A phenylalanine, one of several crowded along a greasy helix, stands out at the binding site of this DUF1236 domain-containing protein from Hyphomicrobiales. Beside that helix lies a patch of mixed polar and hydrophobic residues, and a helical minibinder of 93 residues spans both surfaces. Every structure and outcome here is computed, and none comes from an experiment.

Target: MCRRFAFLFFAVFFAAGSALAQSNGAAAPPTQKPEAAPRISGEQENKIRHTVRNAKVDHVAKIDIPLRVGAEVPRNLHFYPFPKEVAEIVPEYGNYFYVVAAEKIVVIDPLSYRIVAILPA

Starting binder: SEDVEELLEALLEAYRRNFGVEDPQADLEALERVAALPEEDFEHSLRVYLLKFFSRPINRGVVTPAQARAAVDYYLPAVMREYREIMREERAQ

Predicted complex (target, then binder):
């Protein structure tokens, strides 16, 4: 079982990895300020806040940037994945990570290292 | 079985070359640990793994964020299709 999964994973990665390595750089958007994450309801926000409080993750003492949507965070920042319960309610948040700083939940796109949302902790 | 192992080693080497990963065996073992999770946790855990995985080649400049997002969007459904088939076969014995 485990060997078979690894073979399938790497066969898929190998095919797409070759395509990605060969892709024309002009075909993909090079960079842009990330737009904000989709709006969420107050109920969804409360669920996210509750889940983050229960996770009891380490708080970041400082982030050397202005905290606003679109800002790029330091590459050495340790951010946490949202648990599946959040992704079930807000599917797009399954693509995002977070850090708790200054009593805020800073939602980050882990691929671009940019803030996509800021929620009250 | 020997042919499968030779193919796996070739794929691991191509993976290392394409993504600039020094130890693709460690990524294989991490994926095996994700695959050992309960079925209901696998998809989310695989997504989290893939998102964490791509931070390394992105930081090295080998992959852009847009390429990584495209890869996750392509690979995750493909892996989930195979995973569900394997799990269905195991339940059927």
């Amino acid at each position: 079982m485990c060997r078979r999964f690894a073979f399938l994973f790497f066969a898929v990665f190998f095919a797409a990895g070759s395509a990605l390595a060969q892709s024309n750089g002009a075909a993909a958007p090079p960079t842009q300020k990330p737009e904000a994450a989709p709006r969420i309801s107050g109920e969804q926000e409360n669920k996210i806040r509750h889940t983050v409080r229960n996770a009891k993750v380490d708080h970041v003492a400082k982030i050397d940037i202005p905290l606003r949507v679109g800002a790029e965070v330091p590459r050495n920042l340790h951010f946490y994945p949202f648990p599946k319960e959040v992704a079930e309610i807000v599917p797009e948040y399954g693509n995002y990570f977070y850090v708790v700083a200054a009593e805020k939940i800073v939602v980050i796109d882990p691929l671009s290292y940019r803030i996509v949302a800021i929620l009250p902790a | 079985s020997e042919d499968v192992e030779e193919l796996l080693e070739a794929l691991l080497e191509a993976y290392r070359r394409n993504f600039g990963v020094e130890d693709p065996q460690a990524d294989l073992e991490a994926l095996e640990r994700v695959a050992a999770l309960p079925e209901e946790d696998f998809e989310h855990s695989l997504r989290v793994y893939l998102l964490k995985f791509f931070s390394r080649p992105i930081n090295r400049g080998v992959v852009t964020p847009a390429q990584a997002r495209a890869a996750v969007d392509y690979y995750l459904p493909a892996v989930m299709r195979e995973y569900r088939e394997i799990m269905r076969e195991e339940r059927a014995q």

Substitutions are always in the binder, and the residues they touch are the target's. Each variant is built on and compared with the running best, initially the starting binder.

## Variant 1

What do His44Tyr and Ser55Asn do? His44 hydrogen-bonds to the backbone of target Phe82 and Lys84, while Ser55 rests against Tyr113.

Prediction: The pair is tolerated, with no gain, and is not kept. Tyr44 loses the Lys84 hydrogen bond but reaches Ala87 and Gly94, and Asn55 adds a hydrogen bond to Tyr113. These changes may balance out.

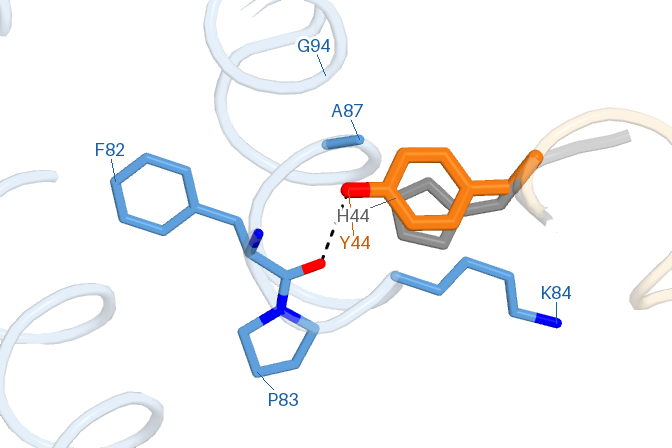
His44Tyr, with the old side chain gray, the new one orange, and target residues including Phe82 and Lys84 blue. Each close-up shows one of several predicted models, with close polar atoms joined by dashes; some don't hold up in repeat predictions, and the text doesn't count them.

## Variant 2

How about Asn18Phe with Pro65Leu? Asn18 hydrogen-bonds to target Ser18, and Pro65 lies against Leu111 and Ser112.

Prediction: This is a far poorer predicted binder. It cannot be placed reliably on the target, so contacts offer no explanation.

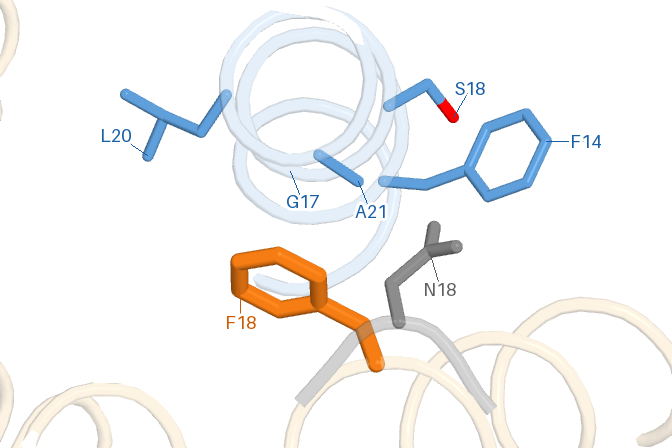
Asn18Phe, overlaid on the earlier pose near target Phe14 and Ser18.

## Variant 3

What if His44Tyr comes with Ile58Val and Ala71Tyr? His44 meets target Phe82 through Lys84, Ile58 touches Leu111, and Ala71 grazes Leu20.

Prediction: The modelled interaction gets stronger, making this the running best. The binder shifts, with Tyr44 again reaching Ala87 and Gly94, while Val58 and Tyr71 make only glancing contacts. Tyr44's broader ring may contribute, but it brought no net gain in variant 1, so credit belongs to the trio.

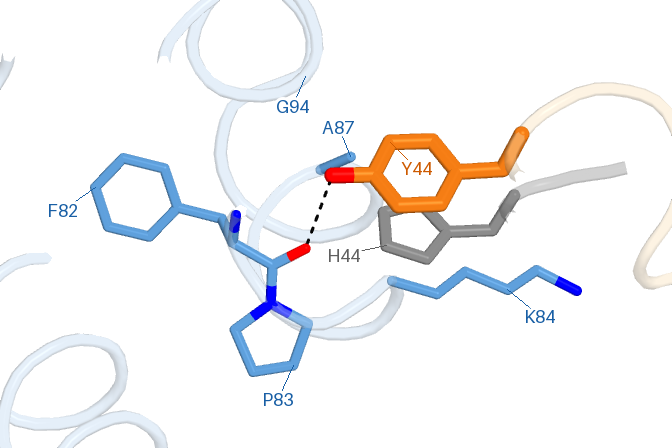
His44Tyr beside target Phe82, Lys84, Ala87 and Gly94.

## Variant 4

How do Leu28Pro and Asn59Asp fare? Leu28 has no lasting target contact, whereas Asn59 hydrogen-bonds to Arg75 and touches Tyr113.

Prediction: Predicted binding is much weaker. The binder moves, and neither new residue holds onto the target. Proline, lacking a backbone amide hydrogen, may disrupt binder helix 2 and compound the losses at position 59.

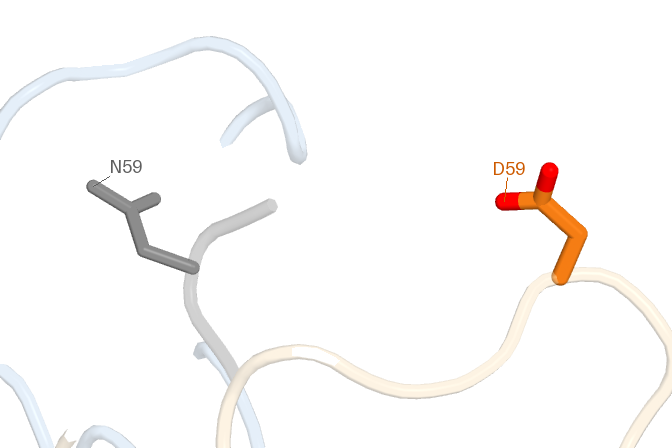
Asn59Asp, with the old binder overlaid on the new pose and no target residue near enough to draw.

## Variant 5

What follows from Phe19Val, Asp41Pro and Val58Ile? Phe19 has no steady partner, Asp41 forms a salt bridge with target Lys84, and Val58 brushes Arg75 and Leu111.

Prediction: The set is expected to hurt badly, and no reliable pose emerges. Replacing a salt-bridging helical residue with proline is a plausible cause, though it is not isolated.

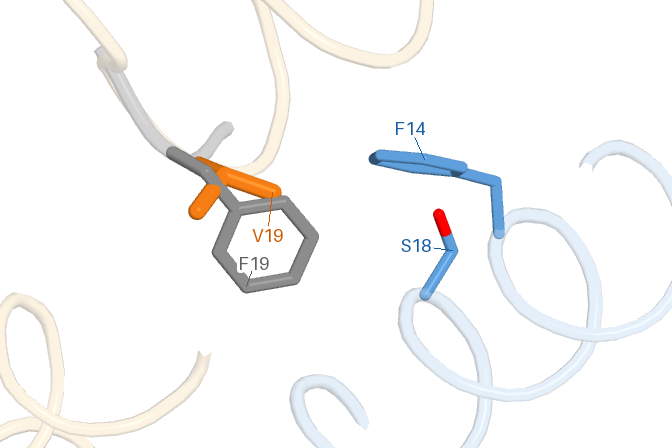
Phe19Val with target Phe14 and Ser18.

## Variant 6

Do two added acids, Ala10Asp and Lys52Glu, matter? Ala10 makes no regular contact, and Lys52 leans on target Phe97.

Prediction: Predicted binding is about the same, so the running best stands. Although the pose shifts, Asp10 stays unengaged and Glu52 still meets Phe97, probably through its hydrocarbon stem.

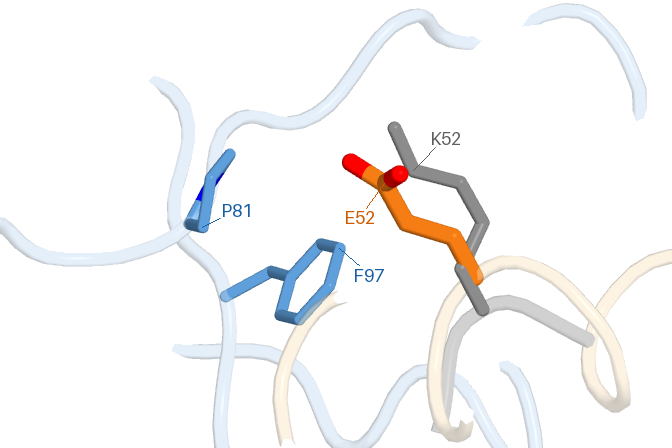
Lys52Glu beside target Pro81 and Phe97.

## Variant 7

What about Tyr44Phe with Asn59Asp? Tyr44 hydrogen-bonds to the target's Phe82 backbone, and Asn59 to Arg75.

Prediction: The pair is predicted to be very damaging. Phe44 still fits against Lys84 and Ala87 but lacks the hydroxyl for the backbone bond. Asp59 forms a salt bridge with Arg75, which apparently cannot replace the lost hydrogen bonds.

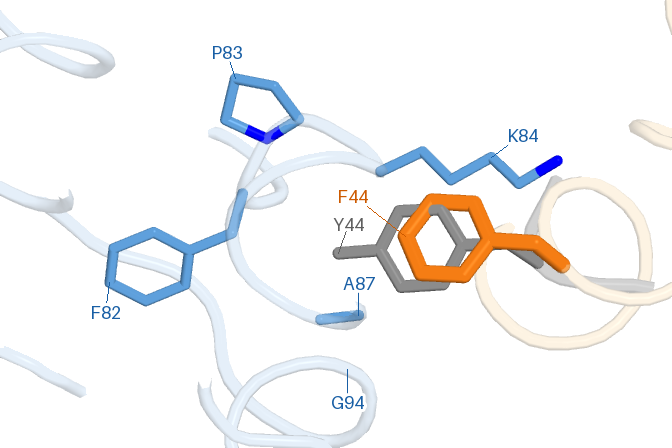
Tyr44Phe among target Phe82, Pro83, Lys84 and Ala87.

## Variant 8

What happens when Lys52Glu joins Gln67Glu? Lys52 touches target Phe97, and Gln67 has no consistent partner.

Prediction: Together they are expected to help, and both carry forward. Glu52 keeps Phe97 and Glu67 stays free. Elsewhere, binder Asn59 gains a hydrogen bond to the Arg75 backbone, and binder Val72 meets Leu111. The benefit may be indirect, as the substituted residues' own contacts do not explain it.

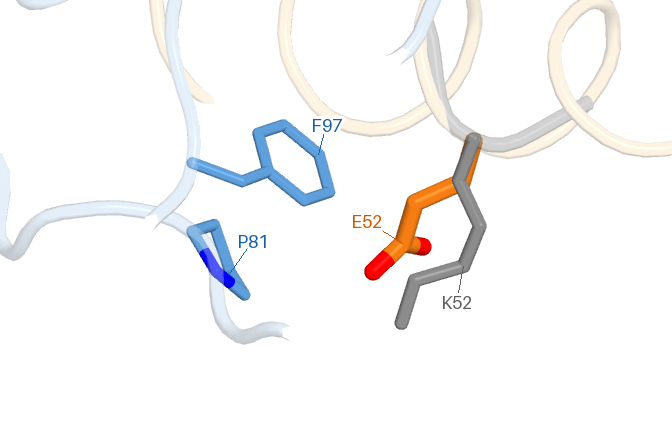
Lys52Glu next to target Pro81 and Phe97.

## Variant 9

Where do Ser55Tyr and Asn59Val lead? Ser55 sits against target Pro110 and Tyr113, and Asn59 hydrogen-bonds to Arg75.

Prediction: The modelled interaction gets much weaker. Tyr55 picks up a hydrogen bond to Arg75 but loses the backbone bond to Tyr113, and Val59 only skims Arg75. Extra bulk at 55 and lost polarity at 59 could both be responsible.

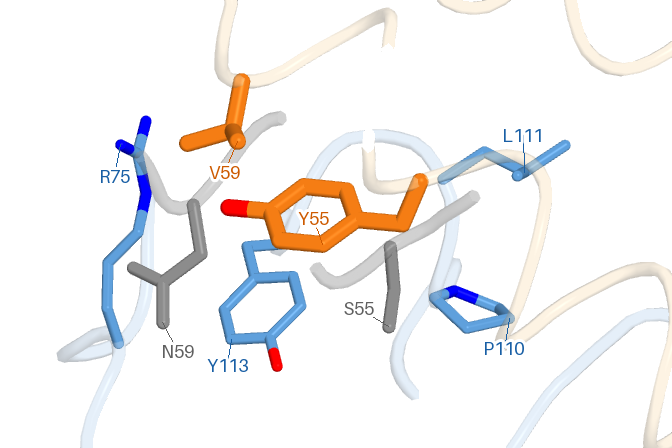
Ser55Tyr and Asn59Val with target Arg75, Leu111 and Tyr113.

## Variant 10

What of Leu51Tyr, Ser55Phe and Tyr75Ser? Leu51 nestles among target Asn95, Phe97, Pro110 and Leu111, and Ser55 adjoins Tyr113. Tyr75 lies along the target helix, hydrogen-bonding to the backbone of Phe13 and Gly17.

Prediction: Predicted binding is far weaker. Tyr51 keeps its neighbors and Phe55 reaches Phe79, but Ser75 merely grazes Val12. Lost helix coverage is a likely factor, perhaps alongside crowding from the new rings.

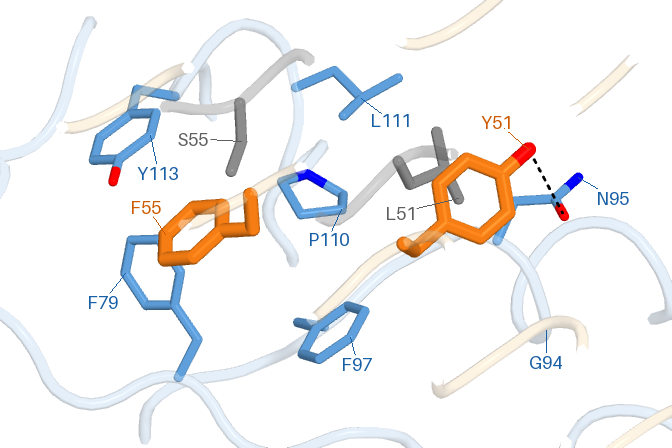
Leu51Tyr and Ser55Phe near target Asn95, Phe97, Pro110 and Tyr113.

## Variant 11

How do Asn59Lys and Tyr75Met play out? Asn59 hydrogen-bonds to target Arg75, and Tyr75 to the Phe13 and Gly17 backbone.

Prediction: The pair is predicted to be advantageous and enters the running best. Those hydrogen bonds vanish, but Lys59 lies against Arg75 and Tyr113, and Met75 settles among Phe9, Val12 and Phe13. Flexible, nonpolar methionine plausibly suits this greasy helix, although either substitution could drive the gain.

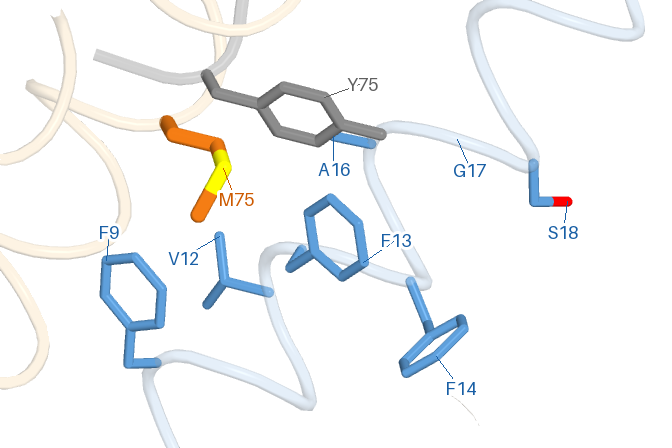
Tyr75Met along target Phe9, Val12, Phe13 and Gly17.

## Variant 12

What do Gly61Glu and Val79Leu change? Gly61 occupies a loop with no steady target contact, while Val79 fits against Phe5, Phe9 and Val12.

Prediction: The result is a much poorer predicted binder. The pose shifts, neither new residue engages, and binder Arg60 comes near the like-charged target Arg75. Leucine may not fit valine's space, or the loop may need glycine's flexibility.

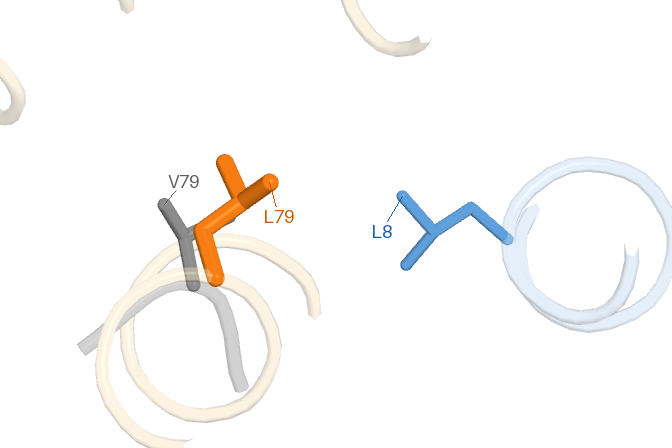
Val79Leu near target Leu8, with the old binder overlaid on the new pose.

## Variant 13

And Tyr71Met with Val79Gln? Tyr71 now covers target Phe13, Ala16, Gly17 and Leu20, and Val79 meets Phe5, Phe9 and Val12.

Prediction: The modelled interaction gets weaker. Met71 retains the same partners, but Gln79 loses Val12. A polar amide between phenylalanines seems the likelier liability.

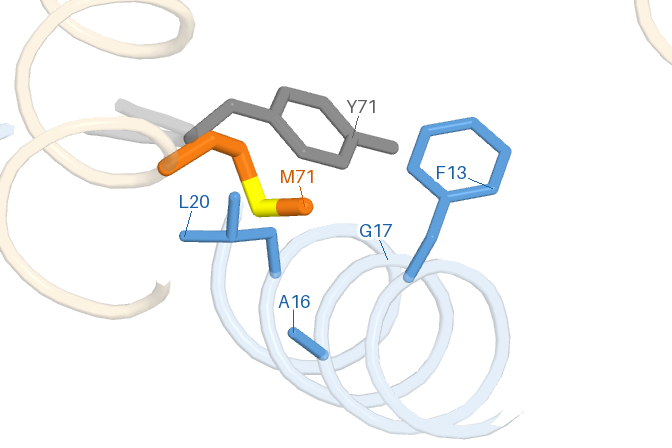
Tyr71Met against target Phe13, Ala16, Gly17 and Leu20.

## Variant 14

What comes of Arg47Asn and Leu51Met? Arg47 hydrogen-bonds to target Asn95, and Leu51 touches Asn95, Phe97, Pro110 and Leu111.

Prediction: The pair is predicted to be tolerated, leaving the running best unchanged. Asn47 preserves the hydrogen bond, and Met51 keeps every partner except Leu111. Each seems to supply the chemistry of the residue it replaces.

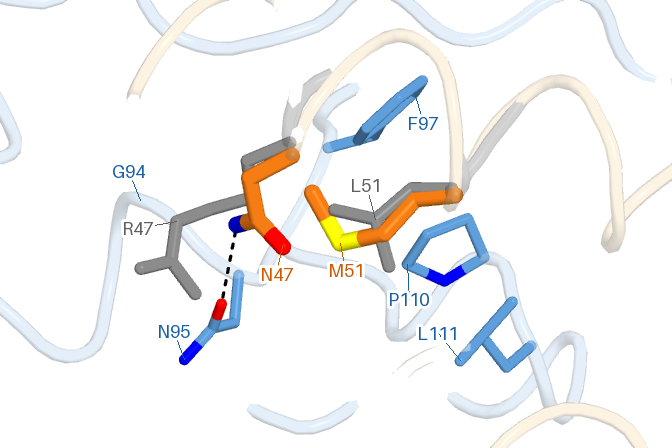
Leu51Met and Arg47Asn with target Asn95, Phe97, Pro110 and Leu111.

## Variant 15

How does the interface take Ala68Leu and Ala78Ile? Ala68 abuts target Leu111, and Ala78 just reaches Val12.

Prediction: These substitutions are expected to hurt severely. The binder shifts, Leu68 hardly meets Leu111, Ile78 has no steady contact, and binder helix 1 loses contacts too. The larger side chains may push the surfaces apart.

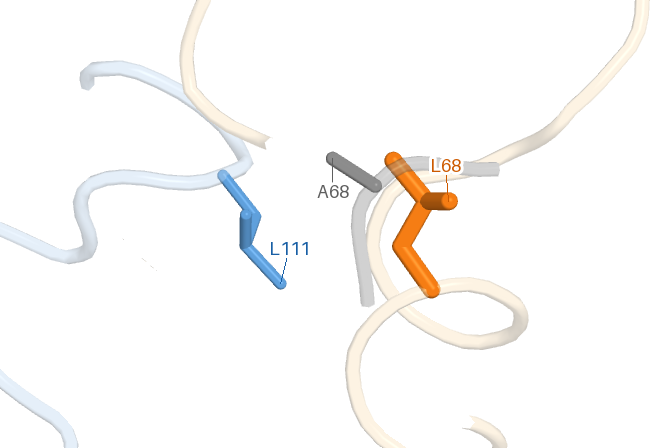
Ala68Leu beside target Leu111.

## Variant 16

What is the effect of Leu11Arg and Glu82Gly? Leu11 is surrounded by target Phe7, Phe10, Ala11 and Phe14, while Glu82 touches Leu8.

Prediction: Predicted binding is weaker. In an altered pose, Arg11 retains only Phe14 from that cluster and hydrogen-bonds to Ser18, and Gly82 brushes Phe7. A charge probably suits the aromatic patch poorly, and glycine may loosen binder helix 4.

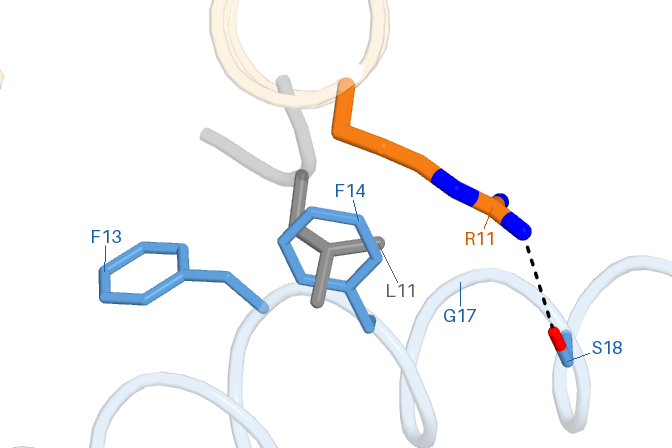
Leu11Arg near target Phe14 and Ser18, with the old binder overlaid on the new pose.

## Variant 17

What if Leu7Phe, Leu11Arg and Tyr44His are combined? Both leucines touch target Phe7, and Tyr44 spans Phe82 through Lys84, Ala87 and Gly94.

Prediction: The trio is predicted to be highly damaging. The binder moves, and its Phe7 and Arg11 both sit at target Phe14. His44 regains the Lys84 backbone bond but gives up Ala87 and Gly94. Disturbing both surfaces at once may explain the size of the drop.

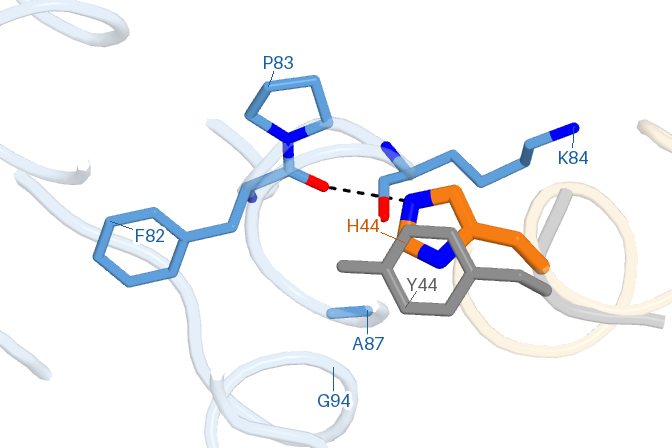
Tyr44His with target Phe82, Lys84, Ala87 and Gly94.

## Variant 18

How do Arg47Lys and Glu89Val compare? Arg47 hydrogen-bonds to target Asn95, and Glu89 forms a salt bridge with Arg4.

Prediction: The modelled interaction is essentially unchanged, and the pair is not kept. Lys47 maintains the Asn95 bond and touches Gly94. Val89 loses the salt bridge, suggesting that this pairing contributes little.

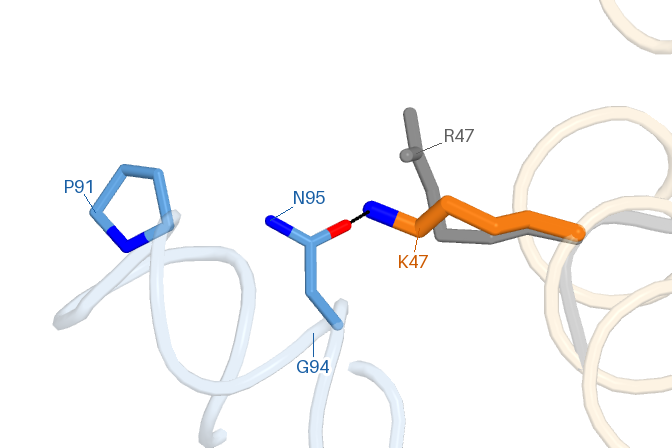
Arg47Lys near target Pro91, Gly94 and Asn95.

## Variant 19

What results from Val48Tyr, Leu51Gln and Pro65Lys? Val48 touches target Pro81, Leu51 sits among Asn95, Phe97, Pro110 and Leu111, and Pro65 meets Ser112.

Prediction: This is a far poorer predicted binder. Tyr48 and Gln51 hydrogen-bond to the target backbone, and Lys65 forms salt bridges with Glu35 and Asp109. Yet Gln51 abandons Phe97 and Leu111, and binder Asp41 loses its bridge to Lys84. The new polar contacts apparently cannot repay these losses.

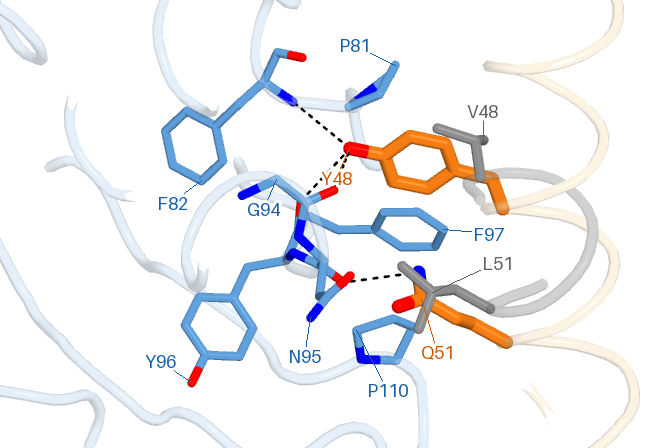
Leu51Gln and Val48Tyr with target Pro81, Phe82, Asn95 and Phe97.

## What the target wants

The overall best is variant 11, a far better predicted binder than the start, with a confidently modelled interface. It carries His44Tyr, Lys52Glu, Ile58Val, Asn59Lys, Gln67Glu, Ala71Tyr and Tyr75Met.

Final binder: SEDVEELLEALLEAYRRNFGVEDPQADLEALERVAALPEEDFEYSLRVYLLEFFSRPVKRGVVTPAEARAYVDYMLPAVMREYREIMREERAQ

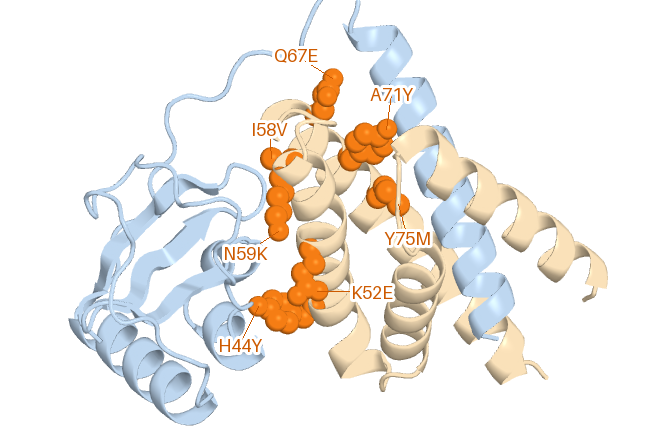
The final complex, with the target pale blue, the binder pale orange and side chains that differ from the start as orange spheres.

Because substitutions came in groups, preferences at single positions are inferences. Along the target's phenylalanine-rich helix, the predictions favor a closely fitted hydrophobic face, including binder Leu7, Leu11, Tyr71, Met75 and Val79.

On the neighboring patch, they favor a binder with tyrosine at 44 for both packing and a backbone hydrogen bond, and a polar group at 47 facing target Asn95. They also favor leucine or methionine at 51, a compact residue at 55, and lysine or asparagine at 59 beside target Arg75.

The predictions disfavor combinations that put proline into binder helices, charge at 11, aspartate at 59, glutamine at 51 or 79, or extra bulk at 68, 78 and 79. Above all, they favor preserving hydrophobic fit over trading it for new hydrogen bonds or salt bridges.